# Mutating a minibinder against a bacterial UBP-type domain

The target was a bacterial UBP-type domain-containing protein, possibly a single domain of it, and the binder was a helical miniprotein of 85 residues.

Target sequence: MSSCEHIERVAKADRKPVQPSGPGCKECLEMGSTWVHLRLCLECGHVGCCDHSPNRHATAHFRQTGHPVIKSYEPGETWAWCYVDQVAARSIPALPDETPTQHYTPP

Starting binder: DIEDLKIMVDQSLNINIVKNVAKKLGLKTYEEFFSNPKILIKSAILIKEELKKAIKEDKNLSPEEKKQYQKAVDRLEEILKEILQ

Here is the predicted structure of the unmutated complex.
Amino acid sequence: MSSCEHIERVAKADRKPVQPSGPGCKECLEMGSTWVHLRLCLECGHVGCCDHSPNRHATAHFRQTGHPVIKSYEPGETWAWCYVDQVAARSIPALPDETPTQHYTPP
Amino acid sequence: DIEDLKIMVDQSLNINIVKNVAKKLGLKTYEEFFSNPKILIKSAILIKEELKKAIKEDKNLSPEEKKQYQKAVDRLEEILKEILQ
Repeated sequence: MSSCEHIERVAKADRKPVQPSGPGCKECLEMGSTWVHLRLCLECGHVGCCDHSPNRHATAHFRQTGHPVIKSYEPGETWAWCYVDQVAARSIPALPDETPTQHYTPP
Repeated sequence: DIEDLKIMVDQSLNINIVKNVAKKLGLKTYEEFFSNPKILIKSAILIKEELKKAIKEDKNLSPEEKKQYQKAVDRLEEILKEILQ
């Protein structure tokens, strides 16, 4: 696997935790839309919807902010993704408030 | 490895790509893309082709988006080589 400095930074157990913006996609909750899966920005805590979702707010957040790394914000998933390098890490340390307790969008 | 491929496919499937790939594979749900290794590998190959097509033909992609799509294509090719060895 190719190395990625963005992923390496967030793979360290001593990184500062982010505060998730809320229990679902921030923009979808505000506009009354739905999502399929959630992503957590490891730079600022933005919770946004994935690219399979109608609105793709997590990718829009990357394009707007340049924040490179998300983690999956789905229960039981520990992987991270770097938008800049298009590379995954299968597991990163779980930090307080980064483990989701919210439900998926309704079926 | 298969687990890395699952993450790549999940992050590479946007709503338009998923419609095209599901139609070609006869899949009805998003979860079916991940249901067994043969389907996942076929999905990854088709996603790669959809990304290549978009780079060539989609007039709405910015130069930066084209670079990101090309990186995704390259990563998919690397992982597929590892799995098929």

The site combined strands and loops. On it the target displayed an aromatic patch (Trp79 and Trp81), several arginines (Arg39, Arg56, Arg63 and Arg90), a loop bearing Asp51 and His52, and a polar stretch around Asp85 and Gln86.

All structures and binding outcomes here were computed, and none has been measured. Each trial mutated the best design so far, called the parent, which was replaced only when a variant was predicted to bind better.

## Trial 1: D1Y and R75K

At the binder's N-terminus, Asp1 formed a salt bridge with target Arg90, while Arg75 in helix 5 grazed target Asp85, Gln86 and Val87. What D1Y and R75K produced was weaker predicted binding, so the starting design remained the parent.

The variant could not be placed reliably on the target. Tyrosine cannot supply the charge that paired with Arg90, a plausible cost, although R75K may also have contributed.

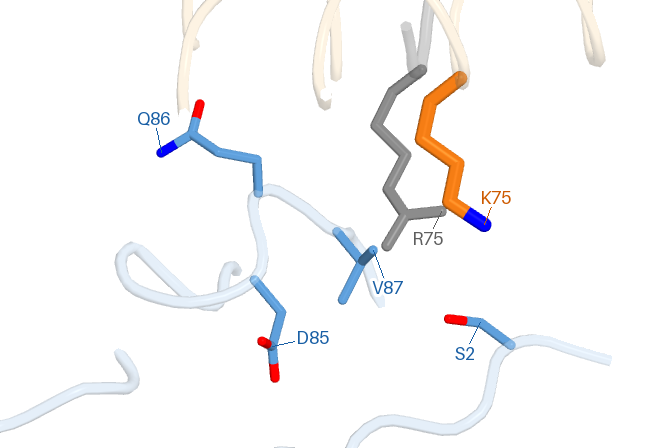
R75K beside target Asp85, Gln86 and Val87, with the old side chain in gray, the new one in orange and target residues in blue. Each close-up shows one of several predicted models, with close polar atoms joined by dashes; the text counts only contacts that most of the models share.

## Trial 2: D10S, I15E and V18S

Asp10 in binder helix 1 paired with target Arg39 but lay near the like charge of target Glu77. In helix 2, Ile15 shared a backbone hydrogen bond with target Asp51, and Val18 rested against target His52. The D10S, I15E and V18S variant was expected to bind more strongly than the parent, and it took the parent's place.

Ser10 hydrogen-bonded to Arg39, while Glu15 and Ser18 only brushed the target's His52 loop. Polar side chains may have suited that polar loop, but the contacts did not single out a cause.

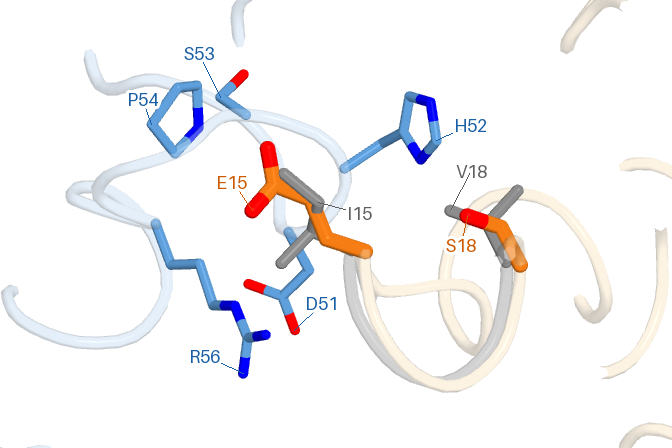
I15E and V18S near target Asp51, His52, Pro54 and Arg56.

## Trial 3: I7L and A72L

Ile7 in binder helix 1 nestled against target Trp79, Ala88 and Arg90, and Ala72 in helix 5 just reached target Gln86. Carrying I7L and A72L, the binder formed a modelled interaction far weaker than the parent's, and both mutations were dropped.

No dependable binding arrangement emerged. Leucine branches farther from the backbone than isoleucine and may have fitted the patch poorly, or the added bulk at position 72 may have crowded the interface.

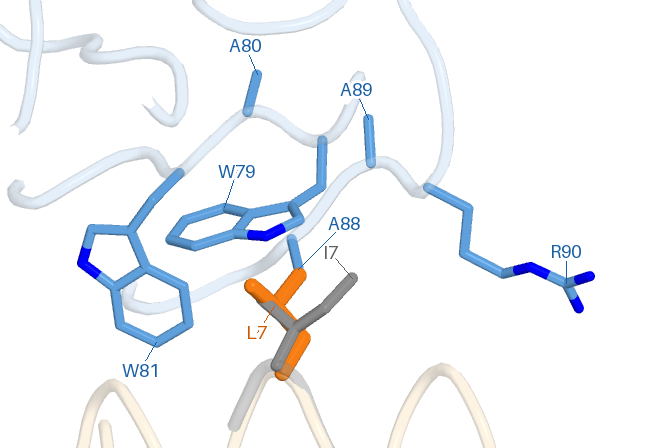
I7L, with the variant laid onto the parent's pose, among target Trp79, Trp81, Ala88 and Arg90.

## Trial 4: S10D and L13S

Binder Ser10 hydrogen-bonded to target Arg39, and Leu13, in the loop after helix 1, now only skimmed target Asp51 and His52. S10D and L13S produced much tighter predicted binding, and both were carried forward.

Asp10 restored the salt bridge with Arg39. Ser13 made little contact itself, but binder Glu15 gained a backbone hydrogen bond with Asp51 and settled against His52, while binder Tyr30 left target His37. The charge pair and a less bulky loop may both have helped.

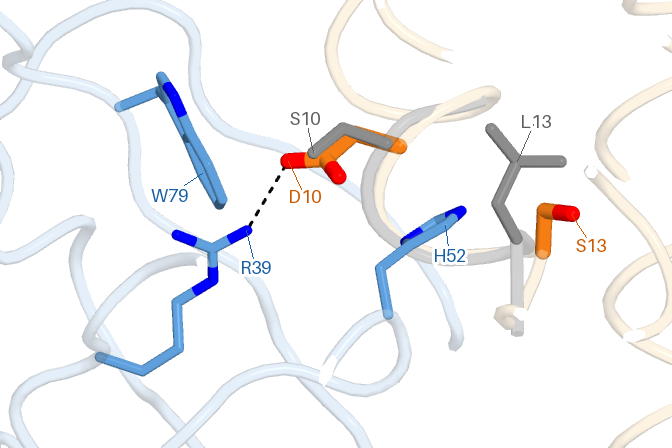
S10D and L13S with target Arg39, His52 and Trp79.

## Trial 5: D4E and S18N

Asp4 in binder helix 1 formed a salt bridge with target Arg90, and Ser18 by now hydrogen-bonded to target His52. The D4E and S18N variant was predicted to bind more weakly than the parent and was set aside.

Asn18 kept the hydrogen bond, but Glu4 lost the salt bridge. Elsewhere, binder Asp10 gained bonds to His52, and binder Arg75 let go of target Asp85 and Gln86. Glutamate's extra methylene probably put the same charge in a less useful place.

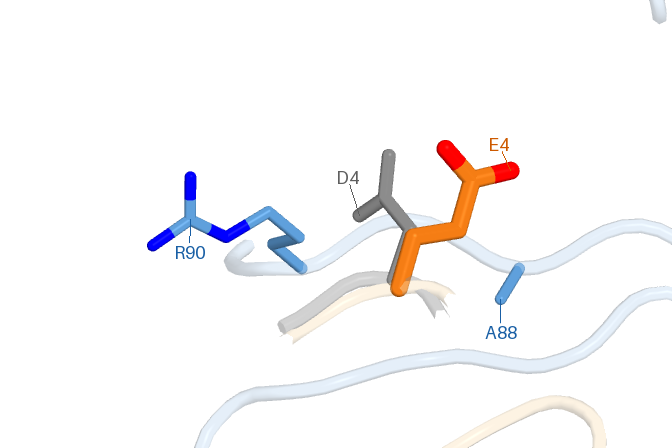
D4E next to target Ala88 and Arg90.

## Trial 6: E3S and Q11D

In binder helix 1, Glu3 leaned on target Arg90, while Gln11 hydrogen-bonded to target Arg39 and lay against target Trp79 and Trp81. With E3S and Q11D, the binder's computed interaction was far weaker than that of the parent, which was retained.

The variant's position on the target was uncertain. Aspartate might seem a natural partner for Arg39, but it is shorter than glutamine, and burying a charge against tryptophans is costly. Shortening Glu3 could have added to the loss.

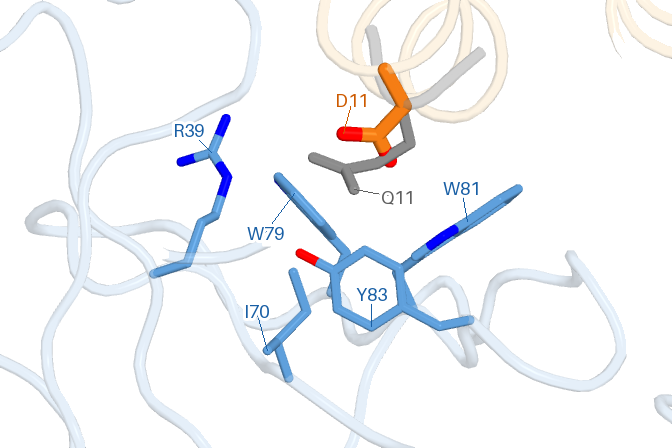
Q11D among target Arg39, Trp79, Trp81 and Tyr83.

## Trial 7: Q11Y and R75L

Binder Gln11 linked target Arg39 with the tryptophan patch, and Arg75 hydrogen-bonded to the backbone of target Asp85 while lying along target Gln86 and Val87. What Q11Y and R75L yielded was much weaker predicted binding, so neither was kept.

The complex could not be modelled with confidence. Tyrosine may have been too large for glutamine's place, and a leucine side chain cannot donate arginine's hydrogen bond.

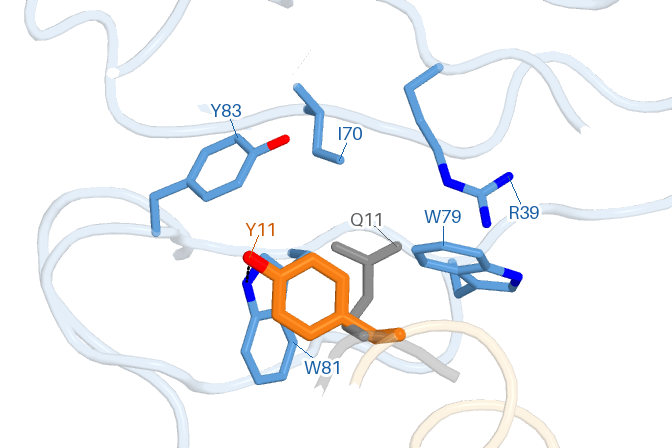
Q11Y among target Arg39, Ile70, Trp79 and Trp81.

## Trial 8: S18H, Y30N and E31S

Target His52 shared a hydrogen bond with binder Ser18 and touched Tyr30 of binder helix 3, whose neighbor Glu31 had no lasting target contact. The S18H, Y30N and E31S variant was expected to bind far more weakly than the parent and was discarded.

Asn30 hydrogen-bonded to His52, but neither His18 nor Ser31 engaged the target, and binder Asn14 and Glu15 lost their hold on target Asp51. Enlarging one neighbor of His52 while shrinking another probably unsettled the fit around that loop.

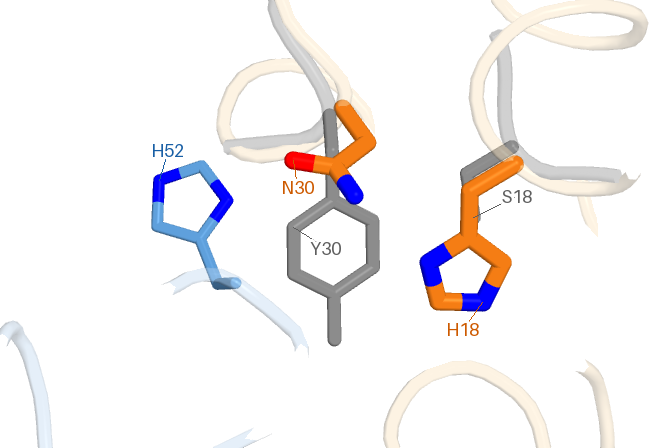
Y30N and S18H around target His52, with the old binder laid onto the new pose.

## Trial 9: E65D and E78L

In binder helix 5, Glu65 lay against target Arg63 and formed a salt bridge with it, while Glu78 grazed target Ser2. Carrying E65D and E78L, the binder formed a far weaker predicted interaction, and the parent stayed.

Asp65 kept the salt bridge without the packing, and Leu78 found no steady partner. Binder Lys71 lost its contacts with target Val84 and Asp85, although binder Glu31 and Arg75 gained others. The shorter acid may have shifted helix 5, or an exposed leucine may have been unfavorable.

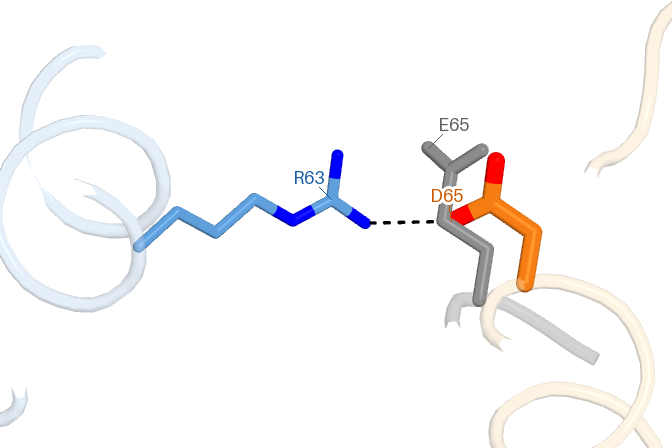
E65D facing target Arg63.

## Trial 10: N14R and E78S

Binder loop residue Asn14 sat against target Asp51 and Arg56, and Glu78 made only glancing contact with target Ser2. N14R and E78S produced weaker modelled binding and were not adopted.

Arg14 formed a salt bridge with Asp51 but brought its positive charge close to Arg56, and binder Glu15 lost its backbone bond to Asp51. Repulsion and the lost bond likely outweighed the new pair: where opposite charges sit together on a target, attracting one can mean repelling the other.

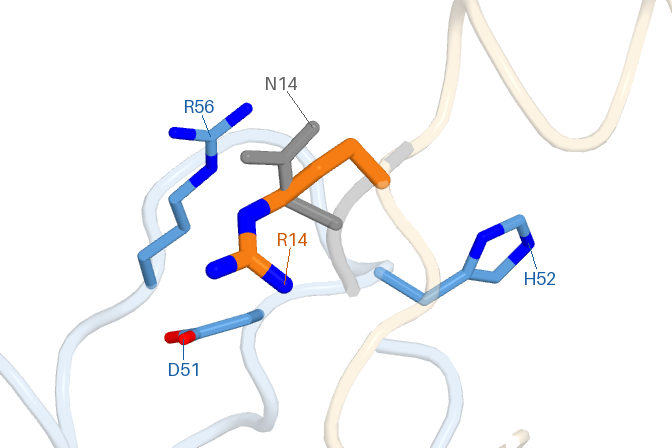
N14R with target Asp51, His52 and Arg56.

## Trial 11: N14P and E15L

Binder Asn14 touched target Asp51 and Arg56, while Glu15 bonded backbone to backbone with Asp51 and rested on target His52. The N14P and E15L variant was predicted to show much weaker binding than the parent and went no further.

Leu15 preserved both of glutamate's contacts, but Pro14 hardly reached the target, and binder Ile7 and Lys71 lost contacts farther away. Proline may have constrained the binder loop, or the missing negative charge near Arg56 may have mattered.

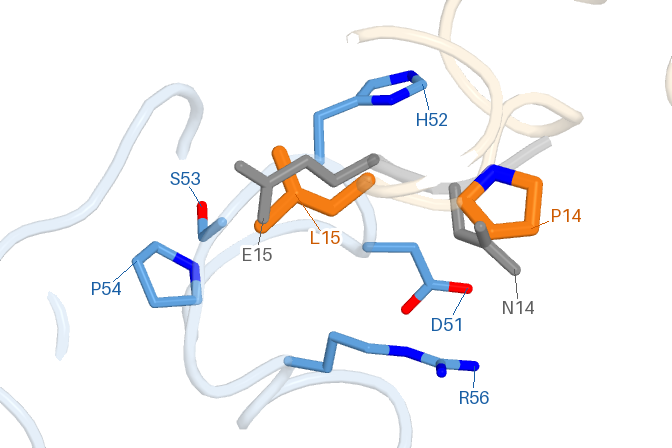
E15L and N14P along target Asp51, His52, Pro54 and Arg56.

## Trial 12: S13A, E15A and R75E

Binder Ser13 skimmed target Asp51 and His52, Glu15 engaged both, and Arg75 bonded to the backbone of target Asp85. With S13A, E15A and R75E, the computed interaction fell far below the parent's, and all three were dropped.

Ala13 made a backbone hydrogen bond to His52, and Ala15 kept the earlier contacts. Glu75, however, lost the bond to Asp85, and binder Lys71 lost its bond to target Val84. Reversing a charge near an acidic target residue was a likely cause, though it was not tested alone.

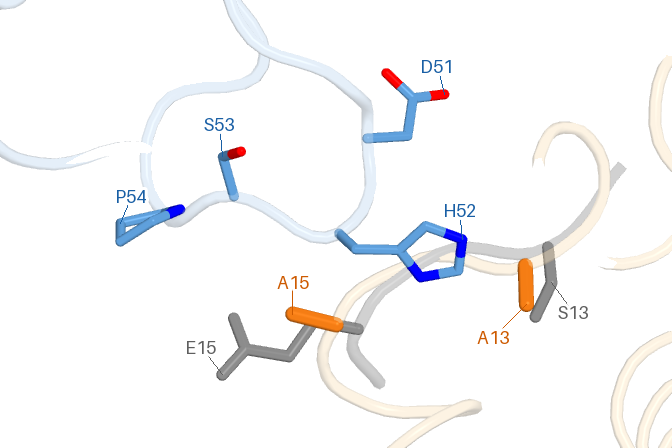
E15A and S13A beside target Asp51, His52, Ser53 and Pro54.

## Trial 13: N14P and E15I

In the parent, Asn14 contacted target Asp51 and Arg56, and Glu15 contacted target Asp51 and His52. What N14P and E15I produced was much weaker predicted binding, leaving the parent unchanged.

Ile15 retained the local contacts, whereas Pro14 touched the target only lightly. In helix 5, binder Glu65 lost its salt bridge with target Arg63, and Arg75 its bond to target Asp85. These distant losses suggested that changing this turn altered how the whole binder sat.

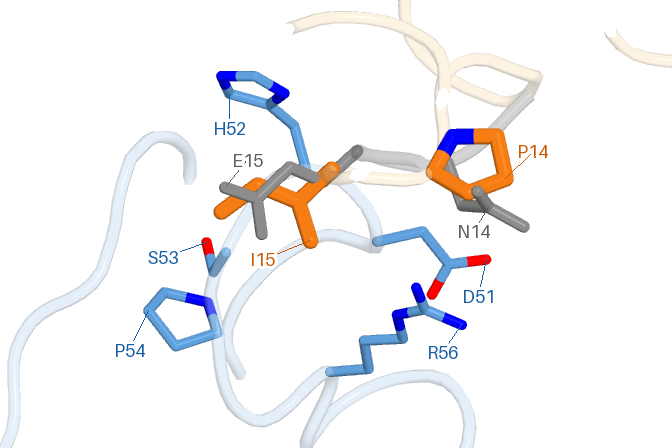
E15I and N14P near target Asp51, His52 and Arg56.

## Trial 14: Q11H and Y30L

Binder Gln11 bonded to target Arg39 beside the two target tryptophans, and Tyr30 pressed against target His52. The Q11H and Y30L variant was expected to bind far more weakly than the parent and was rejected.

As with the other replacements of Gln11, no trustworthy placement was found. Histidine can form hydrogen bonds, but its rigid ring may not have reproduced glutamine's geometry. Losing the aromatic ring at position 30 was another possible cost.

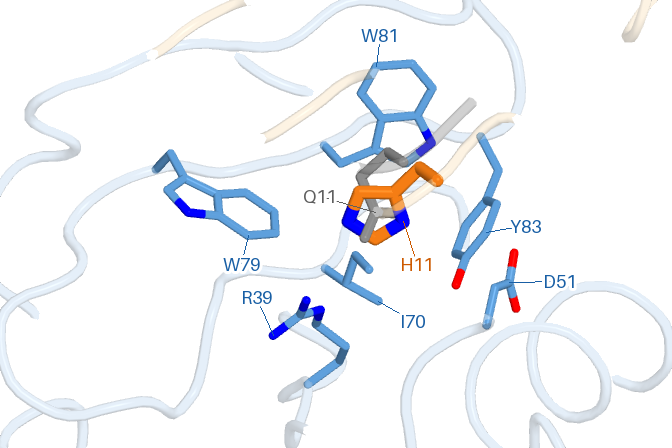
Q11H among target Arg39, Asp51, Trp79 and Trp81.

## Trial 15: N14K and E15L

Binder Asn14 lay against target Asp51 and Arg56, next to the backbone bond between Glu15 and Asp51. Carrying N14K and E15L, the binder formed a modelled interaction far weaker than the parent's, so neither mutation was retained.

Lys14 gained a salt bridge with Asp51, while Leu15 contacted target His52 and Pro54 but lost the backbone bond. Leucine had kept that bond in trial 11, and the N14R variant had also lost it, suggesting that a long, positive side chain at position 14 disturbed the pairing.

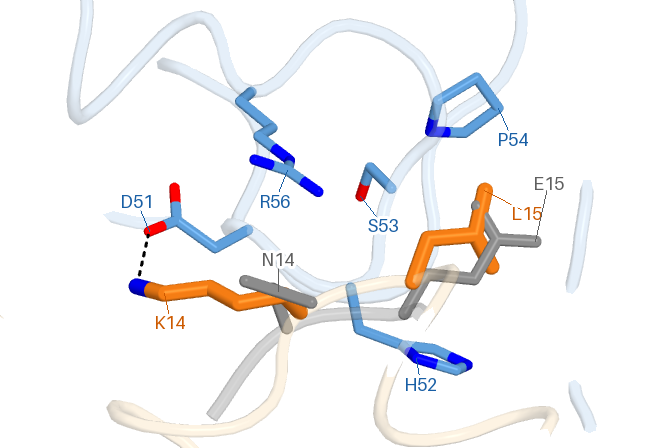
E15L and N14K with target Asp51, His52, Pro54 and Arg56.

## Trial 16: S13I, E65F and K71R

Binder Ser13 brushed target Asp51 and His52, and Glu65 paired with target Arg63. Lys71 in helix 5 hydrogen-bonded to the backbone of target Val84 and lay along target Asp85 and Gln86. S13I, E65F and K71R produced a large drop in predicted binding and were discarded.

Ile13 added no firm contact, Phe65 touched Arg63 without a salt bridge, and Arg71 kept only Gln86. Helix 5 had thus lost polar anchors, for which extra bulk apparently did not compensate.

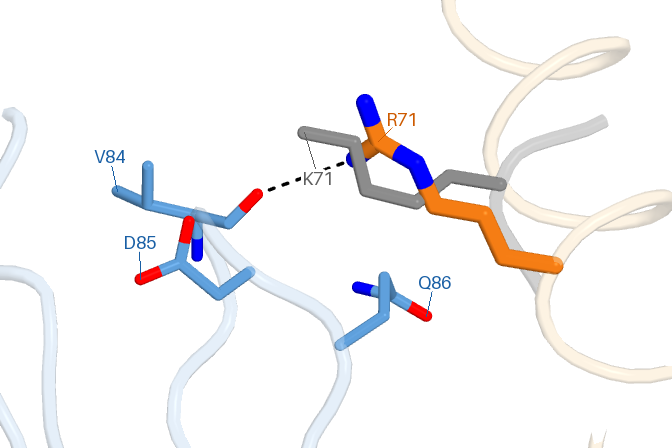
K71R beside target Val84, Asp85 and Gln86.

## Trial 17: S13G and N36S

Binder Ser13 made only light contact with target Asp51 and His52, and Asn36, in a later binder loop, had no persistent target contact. The S13G and N36S variant was predicted to bind much more strongly and became the new parent.

Neither new residue gained contacts, but the surroundings changed. The backbone of binder Val9 bonded to His52, and Asp10 added hydrogen bonds to target His37 and Arg39, while binder Ile7 and Asn14 gave up some packing. Glycine's conformational freedom may have let the end of helix 1 settle closer, though a contribution from N36S could not be excluded.

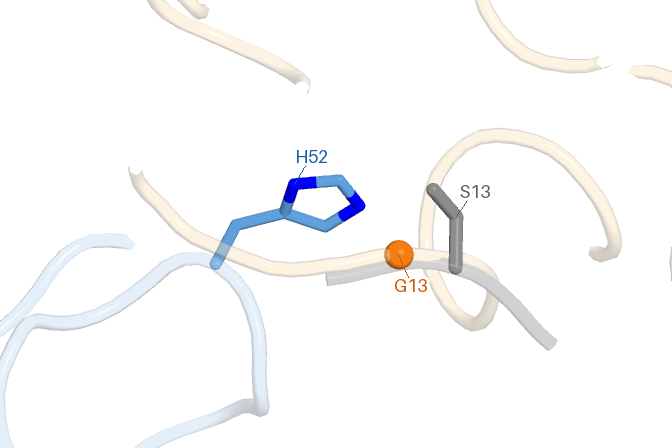
S13G next to target His52.

## Trial 18: D4N, E15P and S18A

In this parent, Asp4 formed a salt bridge with target Arg90, Glu15 rested on target Pro54, and Ser18 hydrogen-bonded to target His52. With D4N, E15P and S18A, the binder's predicted interaction was far weaker than the parent's, and the mutations were dropped.

Asn4 and Ala18 still touched their partners, but without the salt bridge or hydrogen bond. Pro15 spread across the target loop, yet binder Val9 and Asn14 lost their backbone bonds to His52. Broader packing probably could not repay the lost polar interactions.

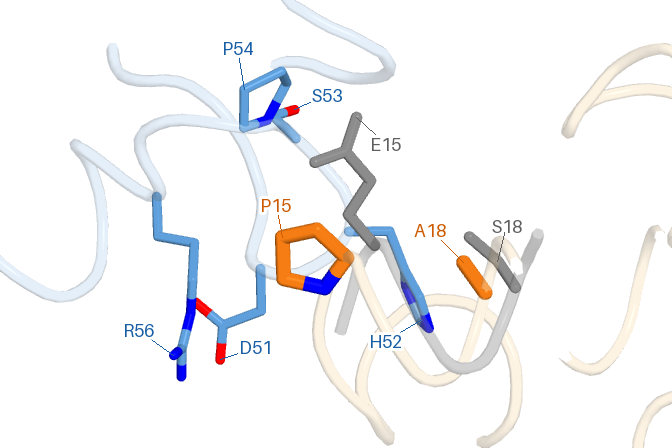
E15P and S18A along target His52, Ser53, Pro54 and Arg56.

## The resulting design

The best design overall came from trial 17 and was predicted to bind far more strongly than the starting binder, with a confidently modelled interface. Its net mutations were L13G, I15E, V18S and N36S, since position 10 had returned to aspartate.

Final binder: DIEDLKIMVDQSGNENISKNVAKKLGLKTYEEFFSSPKILIKSAILIKEELKKAIKEDKNLSPEEKKQYQKAVDRLEEILKEILQ

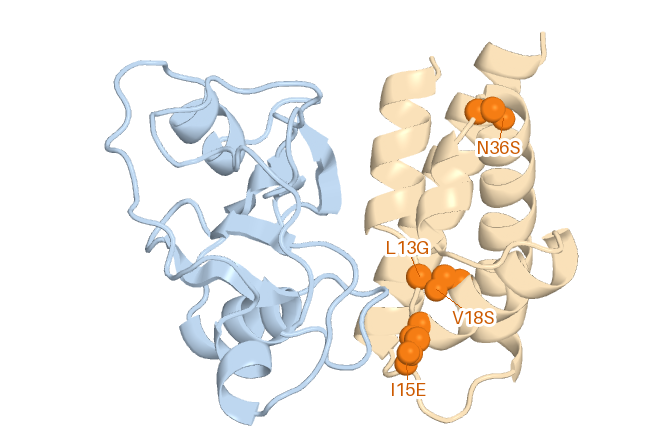
The whole final complex, with the target in pale blue, the binder in pale orange and side chains that differ from the start as orange spheres.

## What this target wants from a binder

Because mutations always came in groups, preferences at single positions were inferences. The predictions favored an acidic helix 1, with binder Asp1 and Asp4 facing target Arg90 and Asp10 facing target Arg39. Along the same helix, hydrophobic Ile7 and Met8 and neutral Gln11 covered target Trp79 and Trp81.

Around target His52, they favored a compact turn with glycine at binder position 13 and backbone groups free to form hydrogen bonds, followed by Asn14, Glu15 and a small, polar Ser18. Binder Tyr30 supplied an aromatic surface against target Val36, His37 and His52. In helix 5, they favored a full-length glutamate at position 65 for target Arg56 and Arg63, with Lys71 and Arg75 left in place.

The predictions argued against replacing binder Gln11, changing the length of the acids at positions 4 and 65, putting proline at 14 or 15, or placing positive charge at 14 or negative charge at 75. They also disfavored trading established salt bridges and hydrogen bonds for hydrophobic bulk.